# Substitutions in a minibinder against a Calditrichota Hpt domain

The starting design is a helical minibinder of 71 residues that lays its first and third helices against an Hpt domain-containing protein from a Calditrichota bacterium.

Target sequence: MKNDVLNEAELRERLDNDMTLLAELAAIFREDYPPLLAKIGNAIARRDGPALQESAHTLKGAVANFYAPLAVAAAGKLEYSGKISDFSSAGEDYARLQSCIEQVQIALARLLAE

Starting binder: MSEREELERKIEEVERILERIRDRISDRQFEMAMAVLEIARREGRTINFIGLILGAFEAESEAELEEFFEP

Folding the sequences together gives this model.
């Protein structure tokens, strides 16, 4: 469960235990993800499948960088919804994605405080 | 007006990060990353900065510069 939010062991190994680098990457992510979430929300509101697919794909890659499988799955769900233009659960899926991103941010903050 | 200044700020931050970790990455990977940043600066294009930094730790790769640019 904890590893499903963010796999600390894999992240530390990828970064060679450089906690300064982790903090730097987390800061960049904190700047980058809010516009991506806004693009996803706008694509859902307009029912724009290609825009949803593209923006969700980009966010999926961003959260994958932190070994965050729940966030990756949540972004992937919306990416697929965009691909097939199926918005039937998009509102719920967007709320889930936002929750998963919040959990990643909490996990990163806790890890950096240690 | 501030978009270009914000891009320059991000590029300079990433350059400092790459310089700090230079002794842990190959010369080829460092040169590739710096080349991508110069293209982004010249063209005024934002890029996947996190992916660029993490990619610098990969073993010898055939990665192309375009992989880091948003479509």
């Amino acid at each position: 469960m904890k590893n499903d939010v963010l796999n600390e062991a894999e992240l530390r190994e990828r970064l060679d235990n450089d906690m300064t680098l982790l903090a730097e990457l987390a800061a960049i992510f904190r700047e980058d993800y809010p516009p991506l979430l806004a693009k996803i929300g706008n694509a859902i509101a307009r029912r724009d499948g290609p825009a949803l697919q593209e923006s969700a794909h980009t966010l999926k890659g961003a959260v994958a960088n932190f070994y965050a499988p729940l966030a990756v799955a949540a972004a992937g769900k919306l990416e697929y919804s965009g691909k097939i233009s199926d918005f039937s659960s998009a509102g719920e899926d967007y709320a889930r994605l936002q929750s998963c991103i919040e959990q990643v941010q909490i996990a990163l903050a806790r890890l950096l405080a240690e | 007006m501030s978009e270009r200044e914000e891009l320059e700020r991000k590029i300079e931050e990433v350059e400092r990060i790459l310089e700090r970790i230079r002794d842990r990455i190959s010369d080829r990977q460092f040169e590739m990353a710096m080349a991508v940043l110069e293209i982004a600066r010249r063209e005024g294009r934002t890029i996947n900065f996190i992916g660029l930094i993490l990619g610098a730790f990969e073993a010898e790769s055939e990665a192309e510069l375009e992989e880091f640019f948003e479509p």

Binder helix 3 supplies I50, I53, L54 and F57, which cover a largely hydrophobic patch around target L21, L25, I28, F29, N65 and F66. Helix 1 runs along an acidic edge, where binder R9, K10, R20 and R24 form salt bridges with target D18, E24, E31 and D32. The structures and the direction of each change in binding are computed predictions, unconfirmed by measurement. Each mutant is made from, and compared with, the best design so far, called the parent.

## R20Q/E70K

Binder R20 pairs with target D18 and E24 and rests on T20, while the binder's loop residue E70 only grazes target T58. The mutant ranks lower than the parent. Q20 hardly reaches target E24 and K70 has no stable partner, although binder R16 now pairs with E24. The lost salt bridges may matter, but the two substitutions cannot be separated.

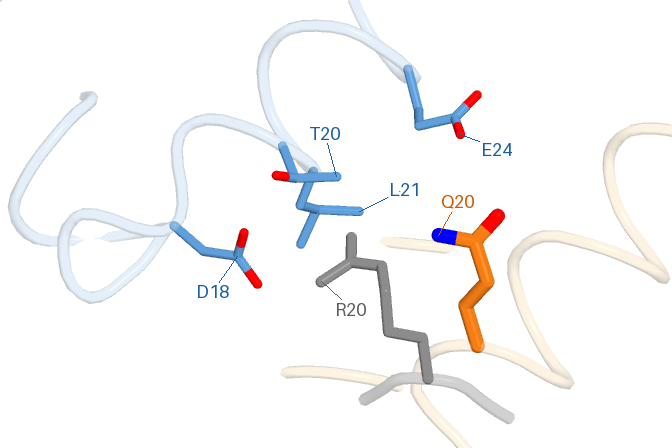
R20Q beside target D18, T20, L21 and E24, with the old side chain gray, the new one orange and target residues blue. Only one of the repeated predictions is pictured each time, with dashes for its possible hydrogen bonds; some don't hold up in repeat predictions, and the text doesn't count them.

## R9A

In helix 1, R9 forms a salt bridge with target E31. Alanine here is inferior by the score. A9 makes no lasting contact, and although binder E6 no longer sits near the like charge of target E31, that relief apparently does not repay the lost bridge.

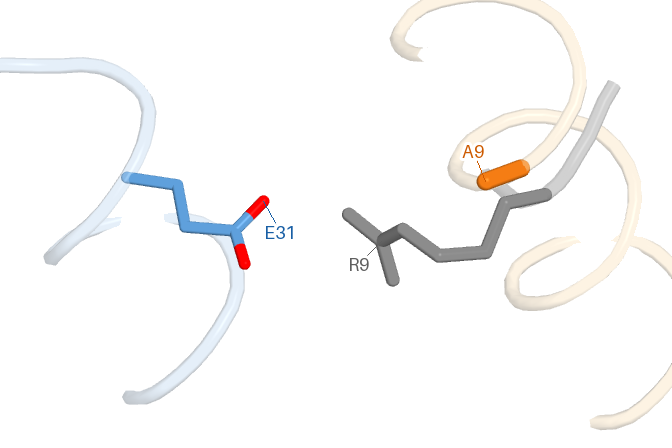
R9A beside target E31.

## I53Y/F57D

In helix 3, I53 lies against target L25 and F57 against target L21. This mutant ranks far lower. It cannot be placed reliably on the target, so there are no contacts to read. Added bulk and a new charge may both suit the leucine patch poorly.

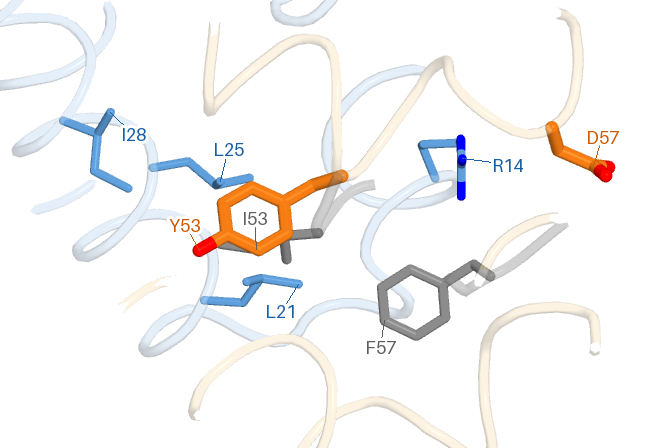
I53Y/F57D with target R14, L21, L25 and I28.

## L54A/F57D

Binder L54 touches target R14, L25 and N65, and F57 covers target L21. The pair is far inferior by the score. A54 keeps target N65 and makes a backbone hydrogen bond to target R14, with which D57 forms a salt bridge. These polar gains seem a poor exchange for packing against two leucines.

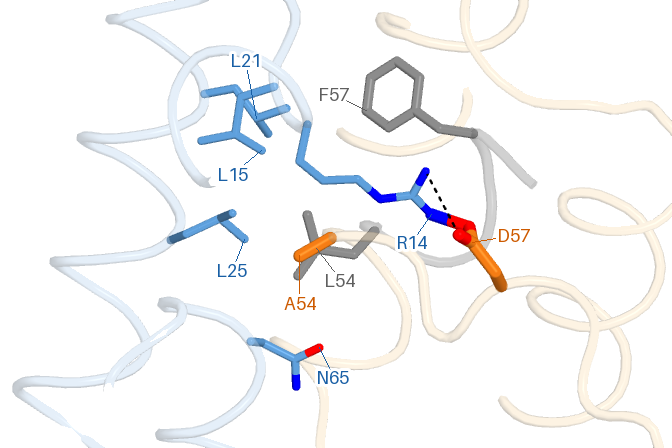
L54A/F57D with target R14, L15, L21, L25 and N65.

## F57Q

Here only F57, the ring over target L21, is replaced. The mutant ranks about level with the parent. Q57 merely brushes target R14 and L21, suggesting that the ring contributes little that a neutral polar side chain cannot match.

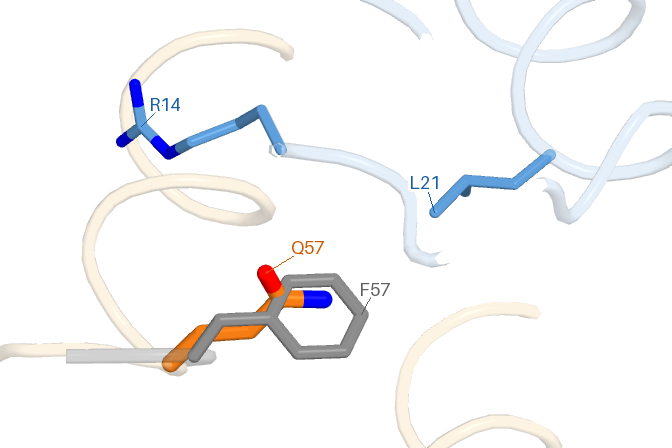
F57Q near target R14 and L21.

## I53Y/L54P

Binder I53 and L54 share target L25, and L54 also meets target R14 and N65. The result ranks far below the parent, and no dependable binding geometry emerges. Proline probably disturbs helix 3, though the tyrosine could also be responsible.

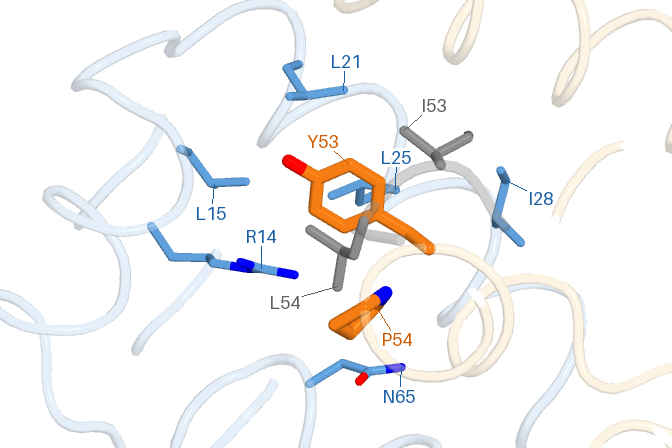
I53Y/L54P with target R14, L15, L21, L25, I28 and N65.

## F49W/I50V

At the start of helix 3, F49 skims target I28, while I50 sits among target L25, I28, F29, N65 and F66. The mutant is superior by the score and becomes the parent. W49 now packs against target I28, and V50 keeps every partner except F29. Hydrogen bonds also appear from binder R24 to the target L15 backbone and from binder N48 to target N65. A larger ring beside a smaller central residue may seat the helix better, but neither substitution is tested alone.

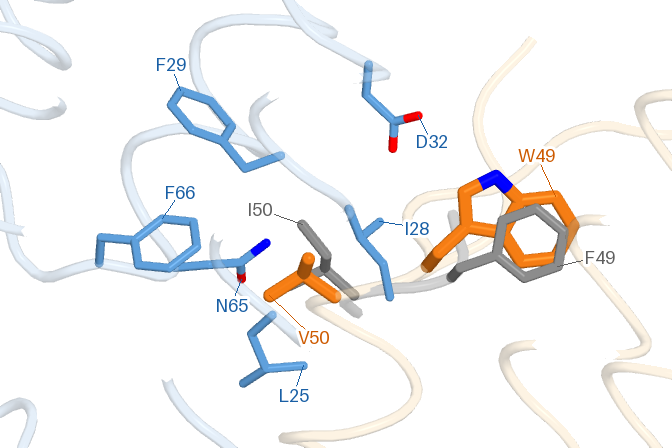
F49W/I50V with target L25, I28, F29, D32, N65 and F66.

## F57M

The parent still has F57 against target L21. Methionine ranks higher and is carried forward. M57 keeps that contact, and binder L54 gains a backbone hydrogen bond to target R14. A flexible hydrophobic chain plausibly fits the leucine better than either a rigid ring or a polar glutamine.

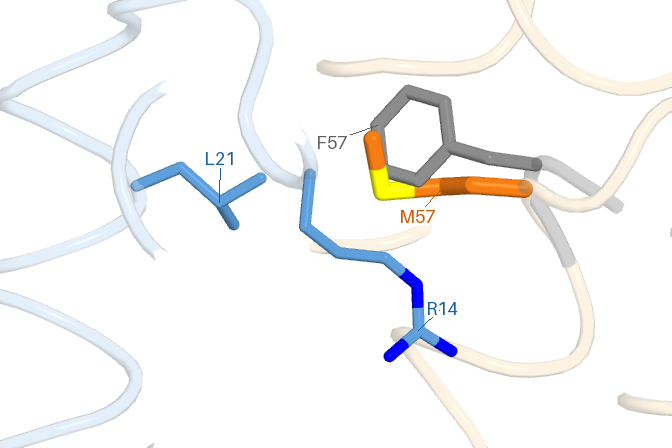
F57M near target R14 and L21.

## I17P

Binder I17, within helix 1, leans on target E24. With proline there, the mutant is far inferior by the score. P17 still touches target E24 and binder E13 reaches target I28, but W49 loses I28 and L54 loses its hydrogen bond to target R14. Proline lacks the amide hydrogen a helix needs, so a distortion may spread across the interface.

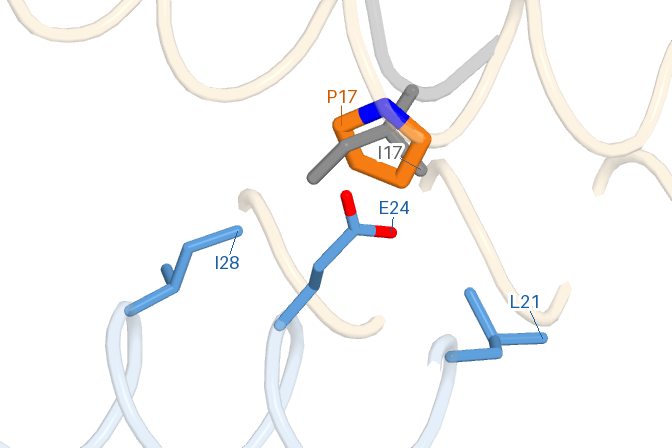
I17P with target L21, E24 and I28.

## E13V/N48Y

Binder E13 lies near the like charge of target E31, and N48, in the loop before helix 3, hydrogen-bonds to target N65. This combination ranks lower. V13 has no steady contact, while Y48 turns to target T58, packing and hydrogen-bonding there. The bonds from binder R24 and L54 to target L15 and R14 also disappear, and these losses may outweigh the removal of a repulsion.

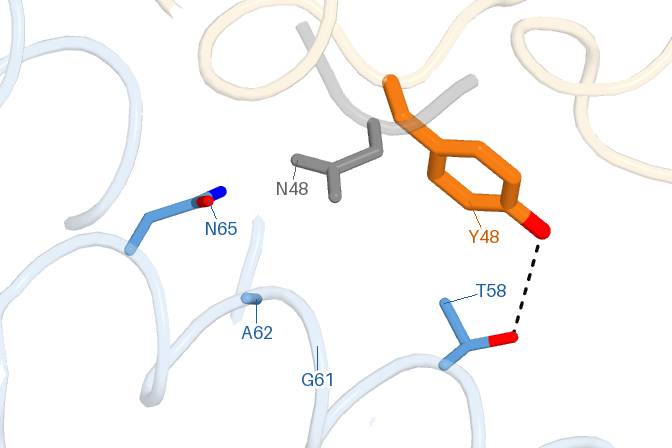
N48Y with target T58, G61, A62 and N65.

## I17Y/M57Q

Binder I17 contacts target E24, and M57 contacts target L21. The mutant falls far lower in the ranking and has no trustworthy pose. Since glutamine earlier matched phenylalanine at 57, I suspect the bulky tyrosine, although giving up methionine probably costs something too.

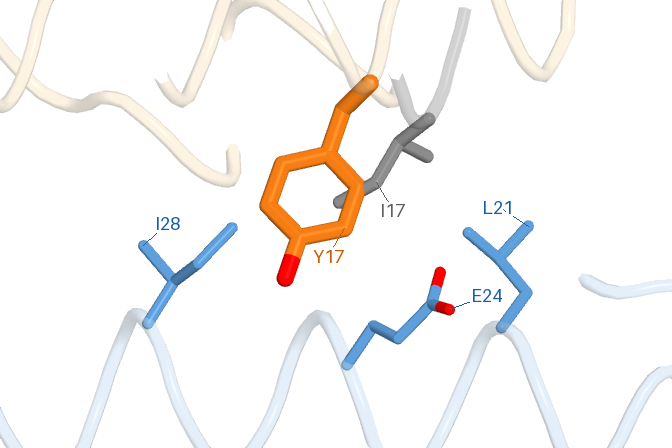
I17Y with target L21, E24 and I28.

## V50F

Binder V50 nestles among target L25, I28, N65 and F66. By the score, phenylalanine is far inferior. F50 loses target I28, and the hydrogen bonds from binder N48 and L54 go too, despite new packing of K10 on target E31 and R24 on target D18. The ring is probably too large for a site that accepts valine or isoleucine.

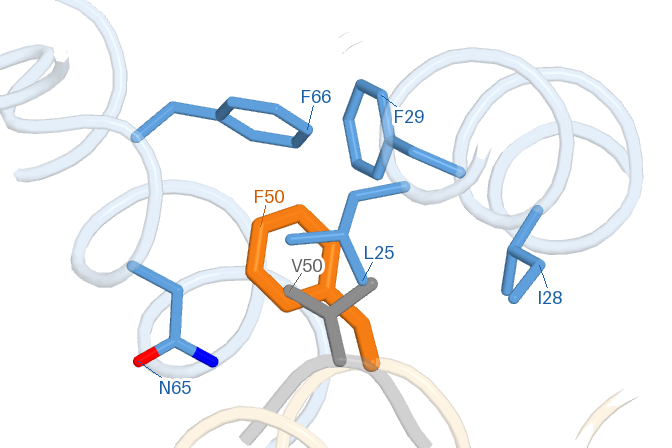
V50F among target L25, I28, F29, N65 and F66.

## E13Q/N48D

In the parent, E13 remains close to acidic target E31, and N48 bonds to target N65. This mutant ranks higher, and both substitutions are kept. Q13 lies against target I28, while D48 preserves the hydrogen bond. Removing a repulsion without sacrificing that bond is a plausible explanation, though the share of each substitution is unknown.

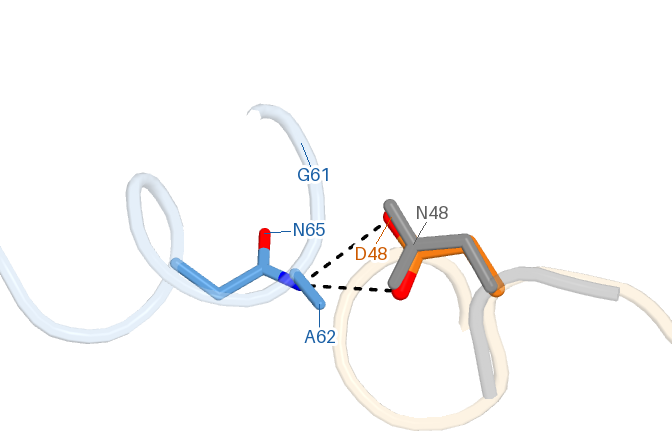
N48D with target G61, A62 and N65.

## E15K

Binder E15, in helix 1, has no persistent contact with the target. Reversing its charge leaves the rank essentially unchanged, and the parent stays. K15 finds no partner either, which probably explains the indifference.

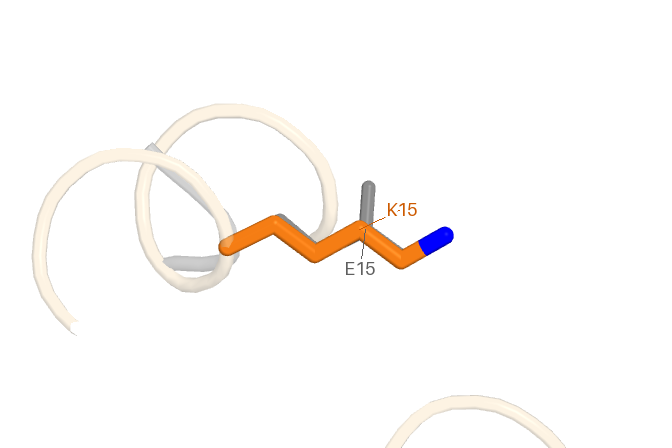
E15K, with no target residue near enough to draw.

## E70I

Near the binder's C terminus, E70 makes no steady contact in this parent. Isoleucine is superior by the score and is retained. I70 settles on target T58 and binder P71 on target E54, although binder L54 loses its hydrogen bond to target R14. A nonpolar side chain seems to let the tail extend the interface.

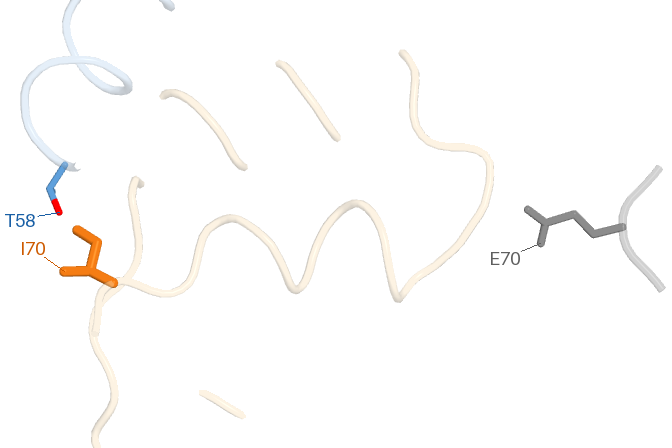
E70I beside target T58, with the old binder laid onto the new pose.

## G51L

In helix 3, G51 only just reaches target N65. The leucine mutant ranks lower. L51 makes no more of that contact, and binder Q13 comes off target I28. The added bulk may shift the binder, but the contacts offer no clear explanation.

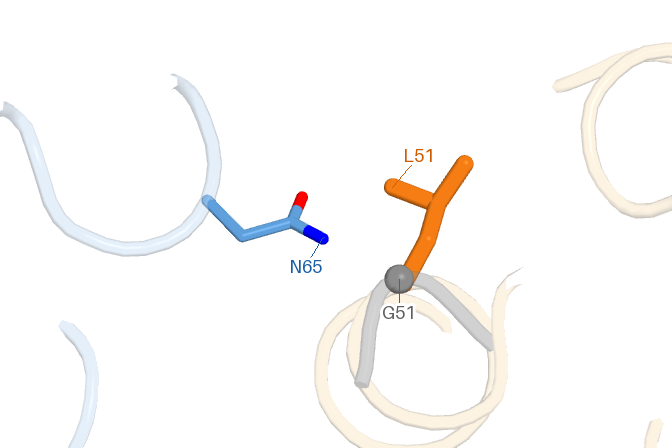
G51L beside target N65.

## R20L/I53V

Binder R20 bridges to target D18 and E24 and lies on T20, while I53 touches target L25. The mutant is comparable by the score and is not adopted. L20 keeps only target T20, and V53 keeps target L25. The salt bridges thus look dispensable here, perhaps because leucine preserves the packing or the valine compensates.

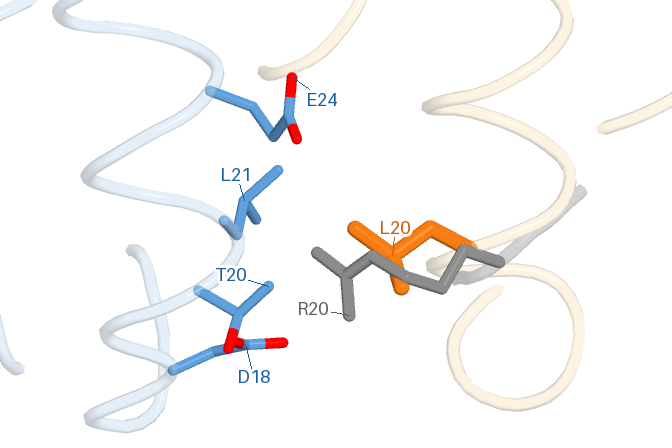
R20L with target D18, T20, L21 and E24.

## I17R/R20V

Binder I17 and R20 both meet target E24, with R20 also engaging target D18 and T20. This pair ranks far lower than the parent. R17 packs against target L21 and E24 and forms a salt bridge with the latter, while V20 has no stable contact. Moving the arginine apparently fails to replace what the old pair provides, possibly because it puts charge beside the hydrophobic patch.

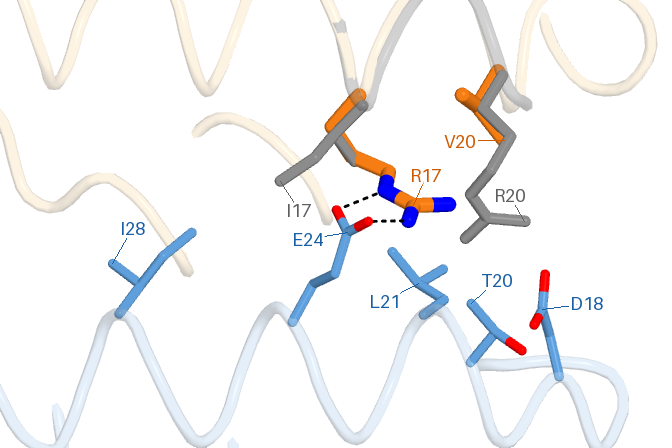
I17R/R20V with target D18, T20, L21, E24 and I28.

## F49W/I50V/F57M/E13Q/N48D/E70I together

The best design overall carries these six substitutions and ranks far higher than the start, with a confidently predicted interface.

Final binder: MSEREELERKIEQVERILERIRDRISDRQFEMAMAVLEIARREGRTIDWVGLILGAMEAESEAELEEFFIP

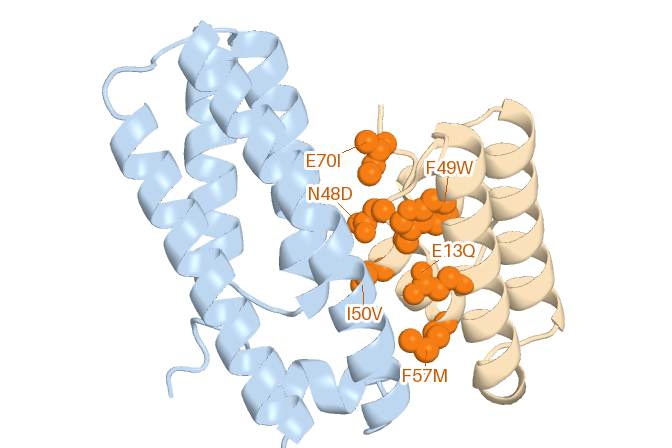
The whole final complex, with the target pale blue, the binder pale orange and side chains that differ from the start as orange spheres.

## What this target wants from a binder

The predictions favor a closely fitted hydrophobic face on helix 3. That means a small branched residue at binder position 50 among target L25, I28, N65 and F66, accompanied by tryptophan at 49, aliphatic residues at 53 and 54 over target L25, and methionine at 57 on target L21.

Along helix 1, they favor basic residues facing the target's acidic edge, most clearly R9 opposite target E31, while the charge at binder position 20 appears negotiable. Isoleucine is preferred at 17. Neutral glutamine at 13 is favored together with aspartate at 48, which keeps a hydrogen bond to target N65, and isoleucine at 70 adds packing on target T58.

The predictions argue against proline in either contact helix and against bulky residues at binder positions 50 and 51. Tyrosine at 17 or 53, arginine at 17, alanine at 54 and aspartate at 57 are also suspect, though each appears only in double mutants. In these models, a new salt bridge does not make up for lost packing on the target's leucines.